Designing a minibinder against an actinomycete peroxynitrite isomerase

The target was a peroxynitrite isomerase from Actinomycetes, possibly a single domain of the full protein. The binding site consisted mostly of loops, with a little helix and a few strand residues, and it mixed exposed hydrophobic side chains with charged ones.

Target sequence: MSEADSPDSVTNPTPDTTDLRTGEPLNDRLLAVLPLVGRWRGAGHGVVPSTGVEFQYGQEVTFAHDGRPFLVYQSRSWLQDINNEVIRQAQRETGFWRCGPGEDDIEALITTIVGVSLLHTGRAGDLHWELESVSSQSTPTAERVGGERRFYALRGEDLFYATELAPIDPATGLPGEFSPHLNASLQRI

The starting design was an 85-residue minibinder that met this surface mainly with its first and third helices.

Starting binder sequence: MSRRYSEEEIEEAVDELLEDFKEFLKRHGIDVEDVDMDKARRAAEEVLYKLARDPSQFSPNGADDPRRARRLRQRQILLLLRALR

Predicted complex (target, then binder):
Amino acid sequence: MSEADSPDSVTNPTPDTTDLRTGEPLNDRLLAVLPLVGRWRGAGHGVVPSTGVEFQYGQEVTFAHDGRPFLVYQSRSWLQDINNEVIRQAQRETGFWRCGPGEDDIEALITTIVGVSLLHTGRAGDLHWELESVSSQSTPTAERVGGERRFYALRGEDLFYATELAPIDPATGLPGEFSPHLNASLQRI
Amino acid sequence: MSRRYSEEEIEEAVDELLEDFKEFLKRHGIDVEDVDMDKARRAAEEVLYKLARDPSQFSPNGADDPRRARRLRQRQILLLLRALR
Repeated sequence: MSEADSPDSVTNPTPDTTDLRTGEPLNDRLLAVLPLVGRWRGAGHGVVPSTGVEFQYGQEVTFAHDGRPFLVYQSRSWLQDINNEVIRQAQRETGFWRCGPGEDDIEALITTIVGVSLLHTGRAGDLHWELESVSSQSTPTAERVGGERRFYALRGEDLFYATELAPIDPATGLPGEFSPHLNASLQRI
Repeated sequence: MSRRYSEEEIEEAVDELLEDFKEFLKRHGIDVEDVDMDKARRAAEEVLYKLARDPSQFSPNGADDPRRARRLRQRQILLLLRALR
């Protein structure tokens, strides 16, 4: 009998879900990030770190799972003008959020289209999540990043987040000071 | 050493869990009208009455630690979601 005839074949992977009522149940290790599961859409504001130029963007974010002890994280954004009309596509990033070693500890592996991969660790509180990078790697063509911090919070039904970036000081090769980068308010869709 | 709970106290705990469950549903964009709340109540009763009948299964440290209390409540909510499947 081929594996295609098996009732629960390993060649038929479980699909990701953002709906806690269907598909595989959420893994018990993910209780700390349970409120994030879903699809989110909204708008934000940002500052280009090197120029100080401010901008607006729209964004979709998903936190999905397949019953195993991690979330599949995806984000897509687009620049907007003052009338909320789309100017162009902007950022994409994807990765995995994990919990551990303690019940409130978070690990996140995030890779961006601008050629940067970041490893974050963090902590969950009551409807808020804080992350800070512990390492970053940039491709040869990407700008180097000294560090990143992310703060997420649920306020009512909305997911708010804010980020900070630290540059690499070109004179020393060491991380500089963190400064505000992005903030957004997203609604569950 | 373990605290015993009256049936009135247990029913109050069931009501509190169900109110938290409704708030959770709202946060996740789930209309309470789309959920079998009678089935959810039966599941909540099963969990809480079982714990009250066997106090050795209570975690006093979890009840005193806000982080553990929050995670216990989230685990209970996940159990209710599973019962509704």

Each round made one edit to the template, meaning the best design up to that point, and was judged against it. All the structures and binding effects were computed, and would need experiments to confirm them.

1. The F24Y variant was predicted to bind less strongly than the template. Phe24, in the binder's first helix, had rested against the target's Leu20 and Leu34, but with tyrosine the binder could not be placed reliably on the target. That left no new contacts to inspect, although a polar hydroxyl would plausibly be costly to bury among leucines.

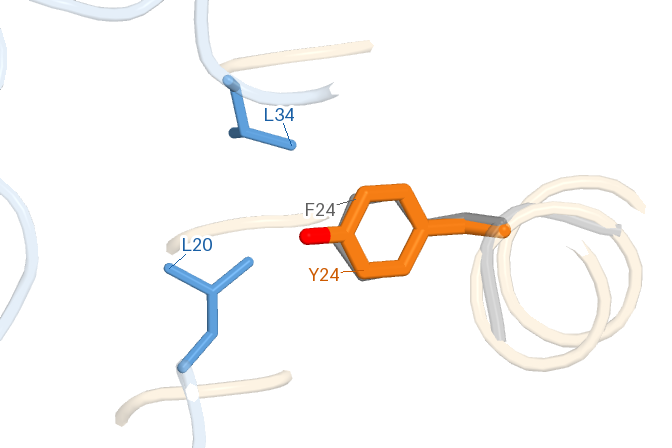
The F24Y edit beside target Leu20 and Leu34, with the old side chain in gray, the new one in orange and the target's residues in blue. These views use one predicted model apiece and draw its polar contacts as dashes; some don't hold up in repeat predictions, and the text doesn't count them.

2. For Q74L, in the binder's third helix, the computed verdict was that binding held about steady. Leucine lay against the target's Leu31, just as glutamine had. Small additions appeared elsewhere, including binder Leu78 touching target Leu34, but the edited residue found no new partner. Greater hydrophobicity alone apparently bought little here, and the edit was not kept.

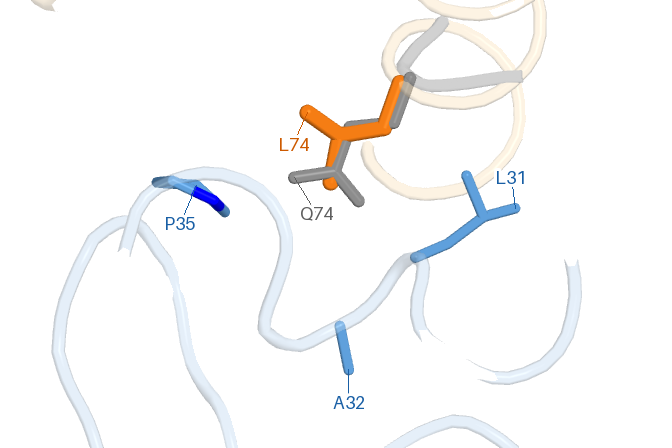
Q74L with target Leu31, Ala32 and Pro35.

3. The H28F variant came out much like the template in predicted binding. His28, in the binder's first helix, had touched the target's Leu20, Pro35 and Arg188 and hydrogen-bonded to the backbone of its Leu34. Phenylalanine kept Leu20 and Arg188 and exchanged Pro35 for Val37, but could not make the hydrogen bond, and the neighboring binder Arg27 left target Leu127. The added nonpolar surface may have just offset those losses.

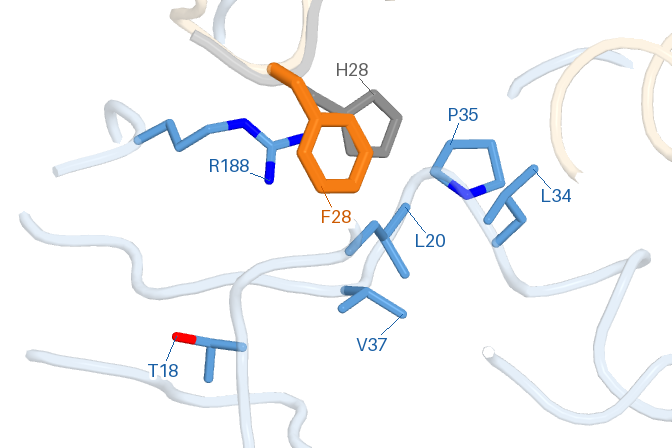
H28F among target Leu20, Leu34, Pro35, Val37 and Arg188.

4. With R71Q, the binder's engagement with the target was expected to be largely preserved. Arg71, in the binder's third helix, had touched target Ala32 and formed a salt bridge with Asp104. Glutamine hydrogen-bonded to that same aspartate and leaned on the target's Glu103, while binder Gln74 slipped off target Leu31. A neutral donor seemed to serve as well as a charge, so the salt bridge was probably contributing little.

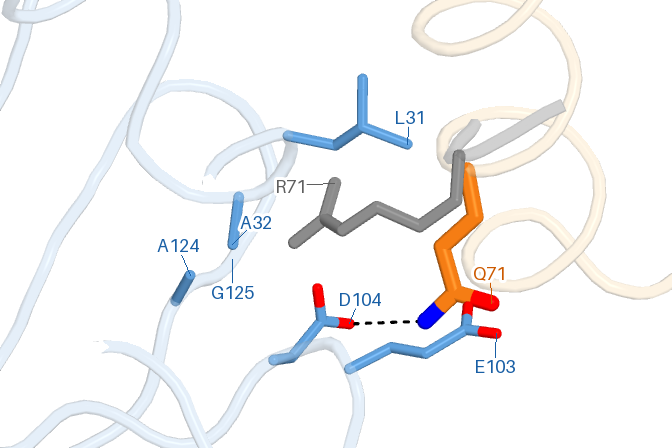
R71Q near target Leu31, Ala32, Glu103 and Asp104.

5. H28N made the modelled binding neither appreciably tighter nor looser. Asparagine hydrogen-bonded to the target's Arg188 through both its side chain and its backbone, but gave up the histidine's contacts with target Leu20, Leu34 and Pro35. An amide oxygen is a good partner for arginine, and the new polar interactions may have roughly paid for the lost packing.

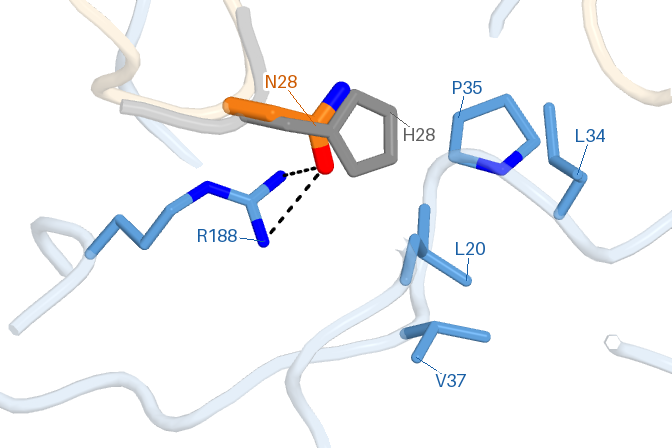
H28N with target Leu20, Leu34, Pro35 and Arg188.

6. The predicted outlook for D34N was neutral. The binder's Asp34 sat in a loop and only grazed the target's Arg21, and asparagine made no consistent contact at all. Opposite charges can attract across a gap, but this pair was evidently too loosely associated for removal of the charge to matter.

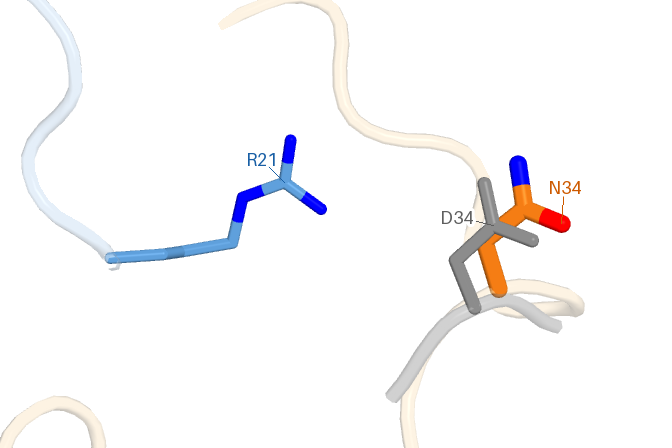
D34N and target Arg21.

7. The R67A variant was predicted to bind about as strongly as the template. Arg67, in the binder's third helix, had stood near the target's Arg123, a potentially repulsive pairing. Alanine removed the charge and merely brushed target Asp104. Any repulsion was presumably mild, or was balanced by attraction to the acidic residues nearby.

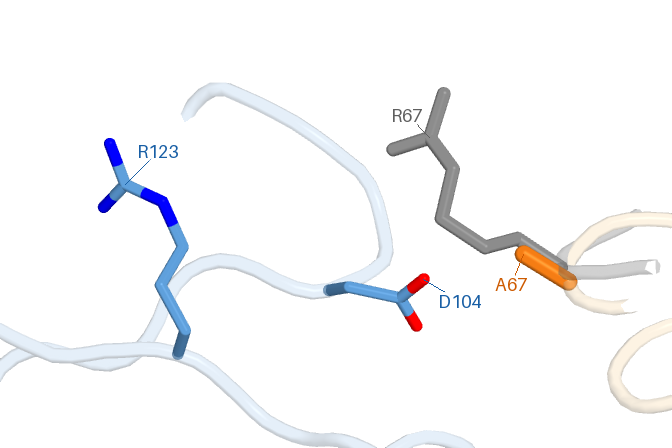
R67A with target Asp104 and Arg123.

8. For I30R, the computed verdict was that binding worsened. Ile30, in the loop after the binder's first helix, had lain against the target's Arg21, and the variant gave no trustworthy bound arrangement. A reasonable guess is that isoleucine suited the aliphatic stem of that arginine, whereas the edit put one positive charge beside another.

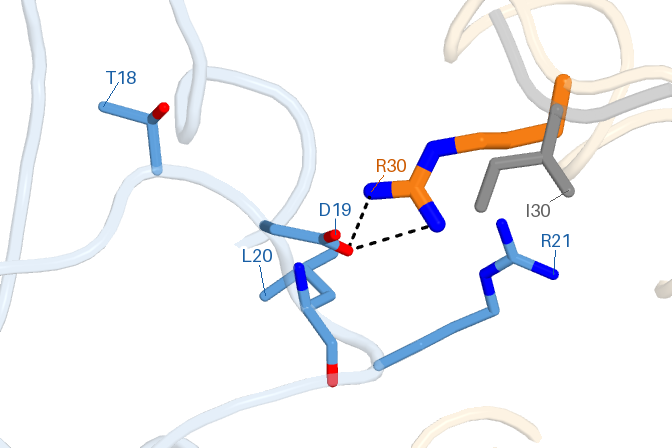
I30R beside target Asp19, Leu20 and Arg21.

9. The H28Q variant was a stronger predicted binder than the template. Glutamine gave up the histidine's contacts with target Leu34 and Pro35, but stayed against Leu20 and Arg188 and hydrogen-bonded to the latter through side chain and backbone. Phenylalanine had kept Leu20 without those hydrogen bonds, and asparagine had made them without Leu20. Glutamine, a methylene longer than asparagine, managed both, which may explain the gain. H28Q was carried into the template.

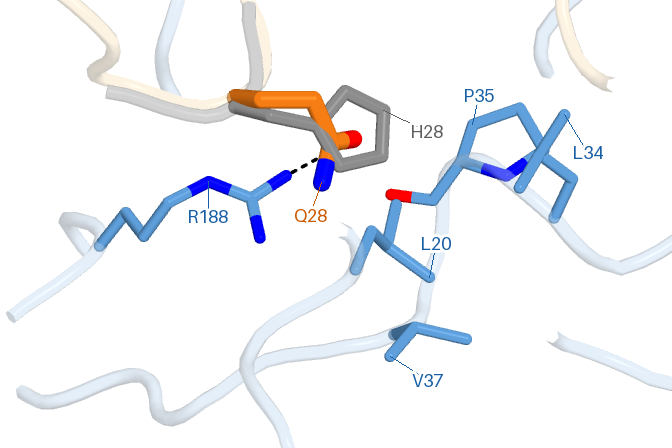
H28Q among target Leu20, Leu34, Pro35 and Arg188.

10. With R75E, engagement with the target was expected to be impaired. Arg75, in the binder's third helix, had touched the target's Leu31, and glutamate did so too, so packing did not account for the loss. Charge was the likelier cause, since the edit brought a carboxylate toward a surface that already carried Asp28, Glu103 and Asp104.

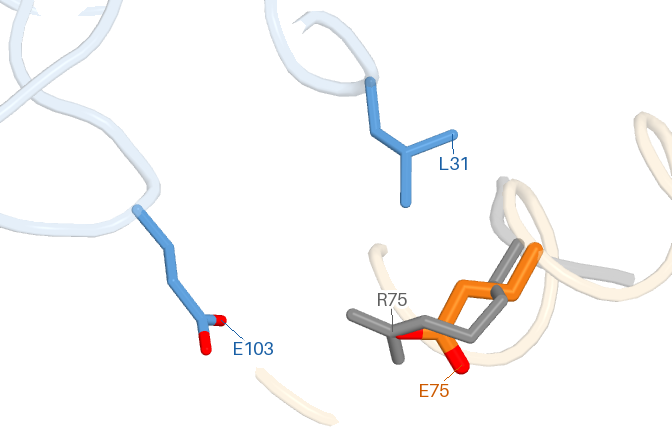
R75E with target Leu31 and Glu103.

11. R85Q left the modelled binding about as tight as the template's. The binder's C-terminal Arg85 had lain along the target's Thr22 and Pro25 and hydrogen-bonded to the backbone of Gly23. Glutamine shifted to target Arg21, touching it and bonding to its backbone, while binder Leu78 picked up target Leu26. This looked like an even exchange of footholds on one loop, and the template kept its arginine.

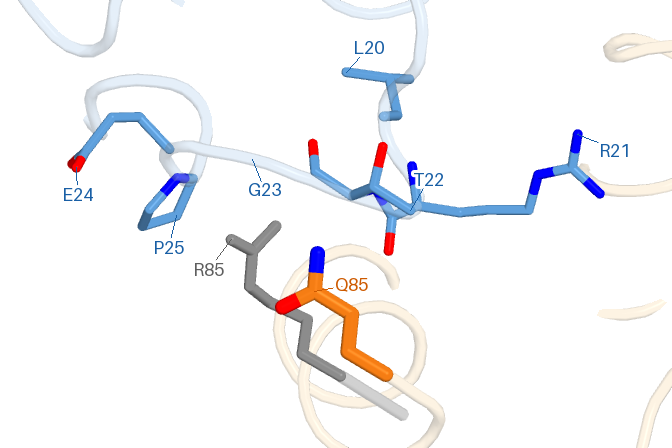
R85Q along the target loop from Leu20 to Pro25.

12. The predicted outlook for Q74Y was positive. Where the binder's glutamine had reached only target Leu31, the tyrosine ring spread across Leu31, Leu34 and Pro35. Its neighbors adjusted: binder Leu78 moved from target Leu31 to Leu20, binder Leu81 let go of Leu20, and binder Arg70 lost a salt bridge to target Asp104. Since leucine at position 74 had made no difference on the earlier template, the gain probably came from the reach and broad face of the ring. Q74Y joined H28Q in the template.

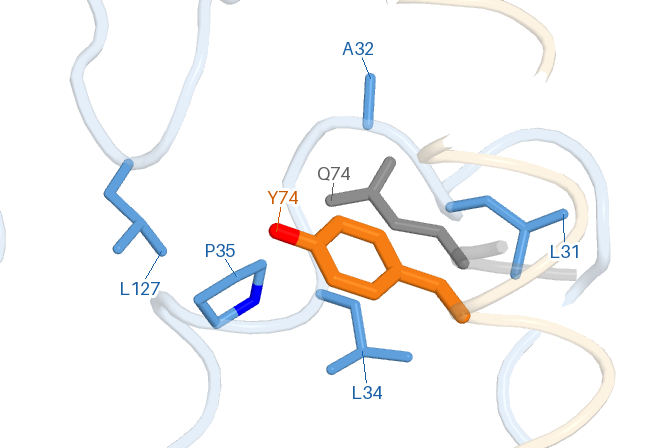
Q74Y with target Leu31, Ala32, Leu34 and Pro35.

13. The R75Y variant was predicted to bind far less strongly. In this template, the binder's Arg75 formed a salt bridge with the target's Asp28 as well as touching Leu31. Tyrosine contacted both residues but could not form the ion pair, and binder Arg71 and Leu78 lost their respective contacts with target Leu31 and Leu20. Taken with the glutamate result, this suggested that position 75 needed its positive charge, though the ring's bulk may have added to the damage.

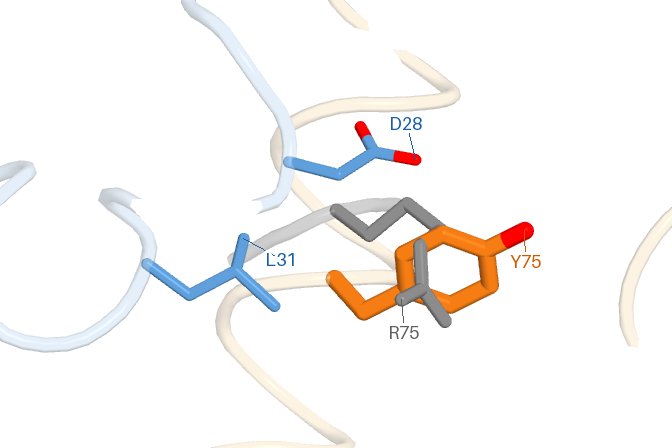
R75Y beside target Asp28 and Leu31.

14. For R71G, the computed verdict was that binding stayed roughly level. The binder's Arg71 had by now been touching target Leu31 and forming salt bridges with Glu103 and Asp104, and glycine retained only a glancing contact with Leu31. However, binder Arg70 took over the pairing with Asp104, and binder Leu81 and Arg82 engaged target Leu20. That may have compensated, and as with glutamine earlier, Arg71 appeared more dispensable than its contacts implied. The template was unchanged.

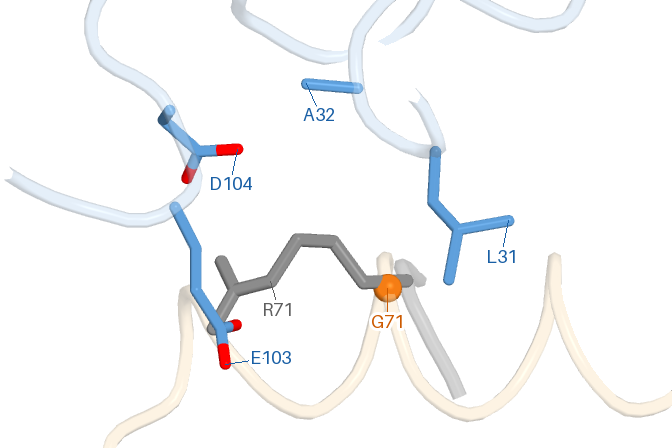
R71G near target Leu31, Glu103 and Asp104.

15. The F24D variant was a far weaker predicted binder than the template. The binder's Phe24 had been resting on target Leu34, whereas aspartate held no lasting contact with the target. Gains elsewhere, including a salt bridge from binder Arg70 to target Asp104, did not rescue it. A short, charged side chain is a poor match for leucine, and since tyrosine had also fared badly, the position seemed to require a wholly nonpolar group.

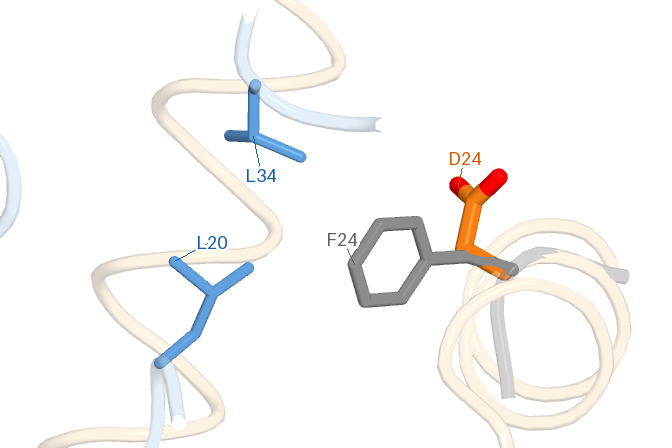
F24D with target Leu20 and Leu34.

16. With R70S, engagement with the target was expected to be severely impaired. Arg70, in the binder's third helix, had lain against the target's Asp126, and serine hydrogen-bonded to it instead. Further along, binder Arg71 left target Leu31, binder Leu78 left Leu20, and binder Arg82 traded a bond to the backbone of target Gly23 for polar contacts with Leu26 and Asp28. The local contacts hardly explained so large a loss, but the arginine's length and charge may have helped seat the helix against this acidic region.

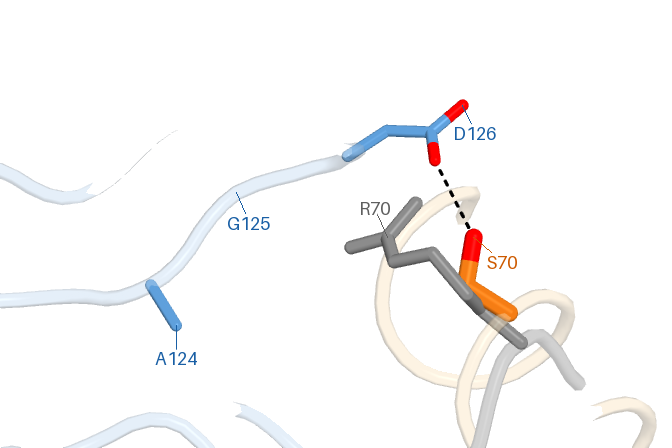
R70S beside target Ala124, Gly125 and Asp126.

17. K26E made the modelled binding no tighter or looser to speak of. Lys26, in the binder's first helix, only skimmed the target's Glu157, as did the glutamate that replaced it. Binder Arg27 also lost its contact with target Leu127. Tolerance of a full charge reversal suggested that position 26 lay at the solvent-exposed rim, and the edit was not kept.

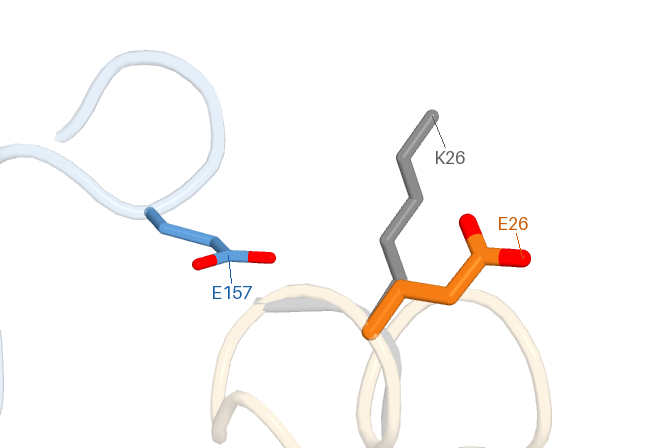
K26E and target Glu157.

18. The predicted outlook for R85Q, this time on the template containing Tyr74, was positive. Here the binder's Arg85 had been lying against the target's Arg21 and hydrogen-bonding to its backbone. Glutamine dropped that bond but touched both Arg21 and Thr22, while binder Leu81 regained target Leu20 and binder Arg82 bonded to the Leu20 backbone. Removing a positive charge beside Arg21 may have let the end of the helix settle. That would fit the neutral result in round 11, where Arg85 had started out against other residues of the loop. The edit was kept.

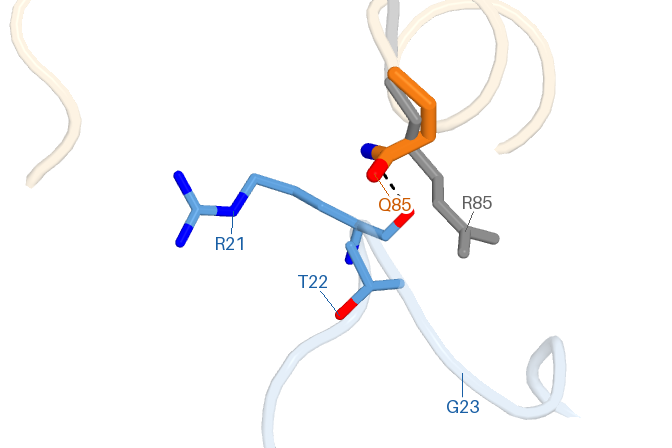
R85Q with target Arg21, Thr22 and Gly23.

The best design overall carried H28Q, Q74Y and R85Q. It was predicted to bind far better than the starting design, with a confidently modelled interface.

Final binder sequence: MSRRYSEEEIEEAVDELLEDFKEFLKRQGIDVEDVDMDKARRAAEEVLYKLARDPSQFSPNGADDPRRARRLRYRQILLLLRALQ

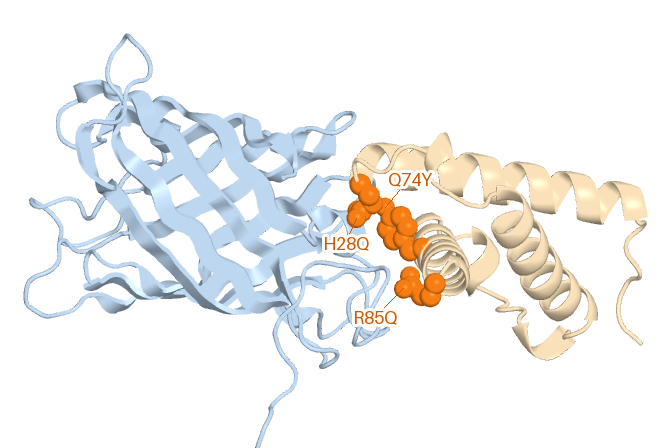
The whole final complex, with the target in pale blue, the binder in pale orange and the side chains that differ from the start as orange spheres.

For this target, the predictions favored a binder that covered the hydrophobic patch formed by Leu20, Leu26, Leu31, Leu34 and Pro35. Phenylalanine at binder position 24 and a broad aromatic ring at 74 did this, supported by Leu78 and Leu81. Beside the patch, they favored arginine at binder positions 75 and 70, facing the target's Asp28 and Asp126 respectively. Near the target's Arg21, uncharged binder residues did best: isoleucine at 30 and, once Tyr74 was present, glutamine at 85, with binder Arg82 bonding to the backbone of the same loop. Glutamine was also preferred at binder position 28, although its contacts were not evident in the final model, where the backbone of binder Arg27 held the target's Arg188.

Binder positions 26, 34, 67 and 71 tolerated the edits tried, even where salt bridges were lost. The changes the predictions argued against were added polarity at binder position 24, a positive charge at 30, an acidic or aromatic residue at 75, and shortening Arg70 to serine.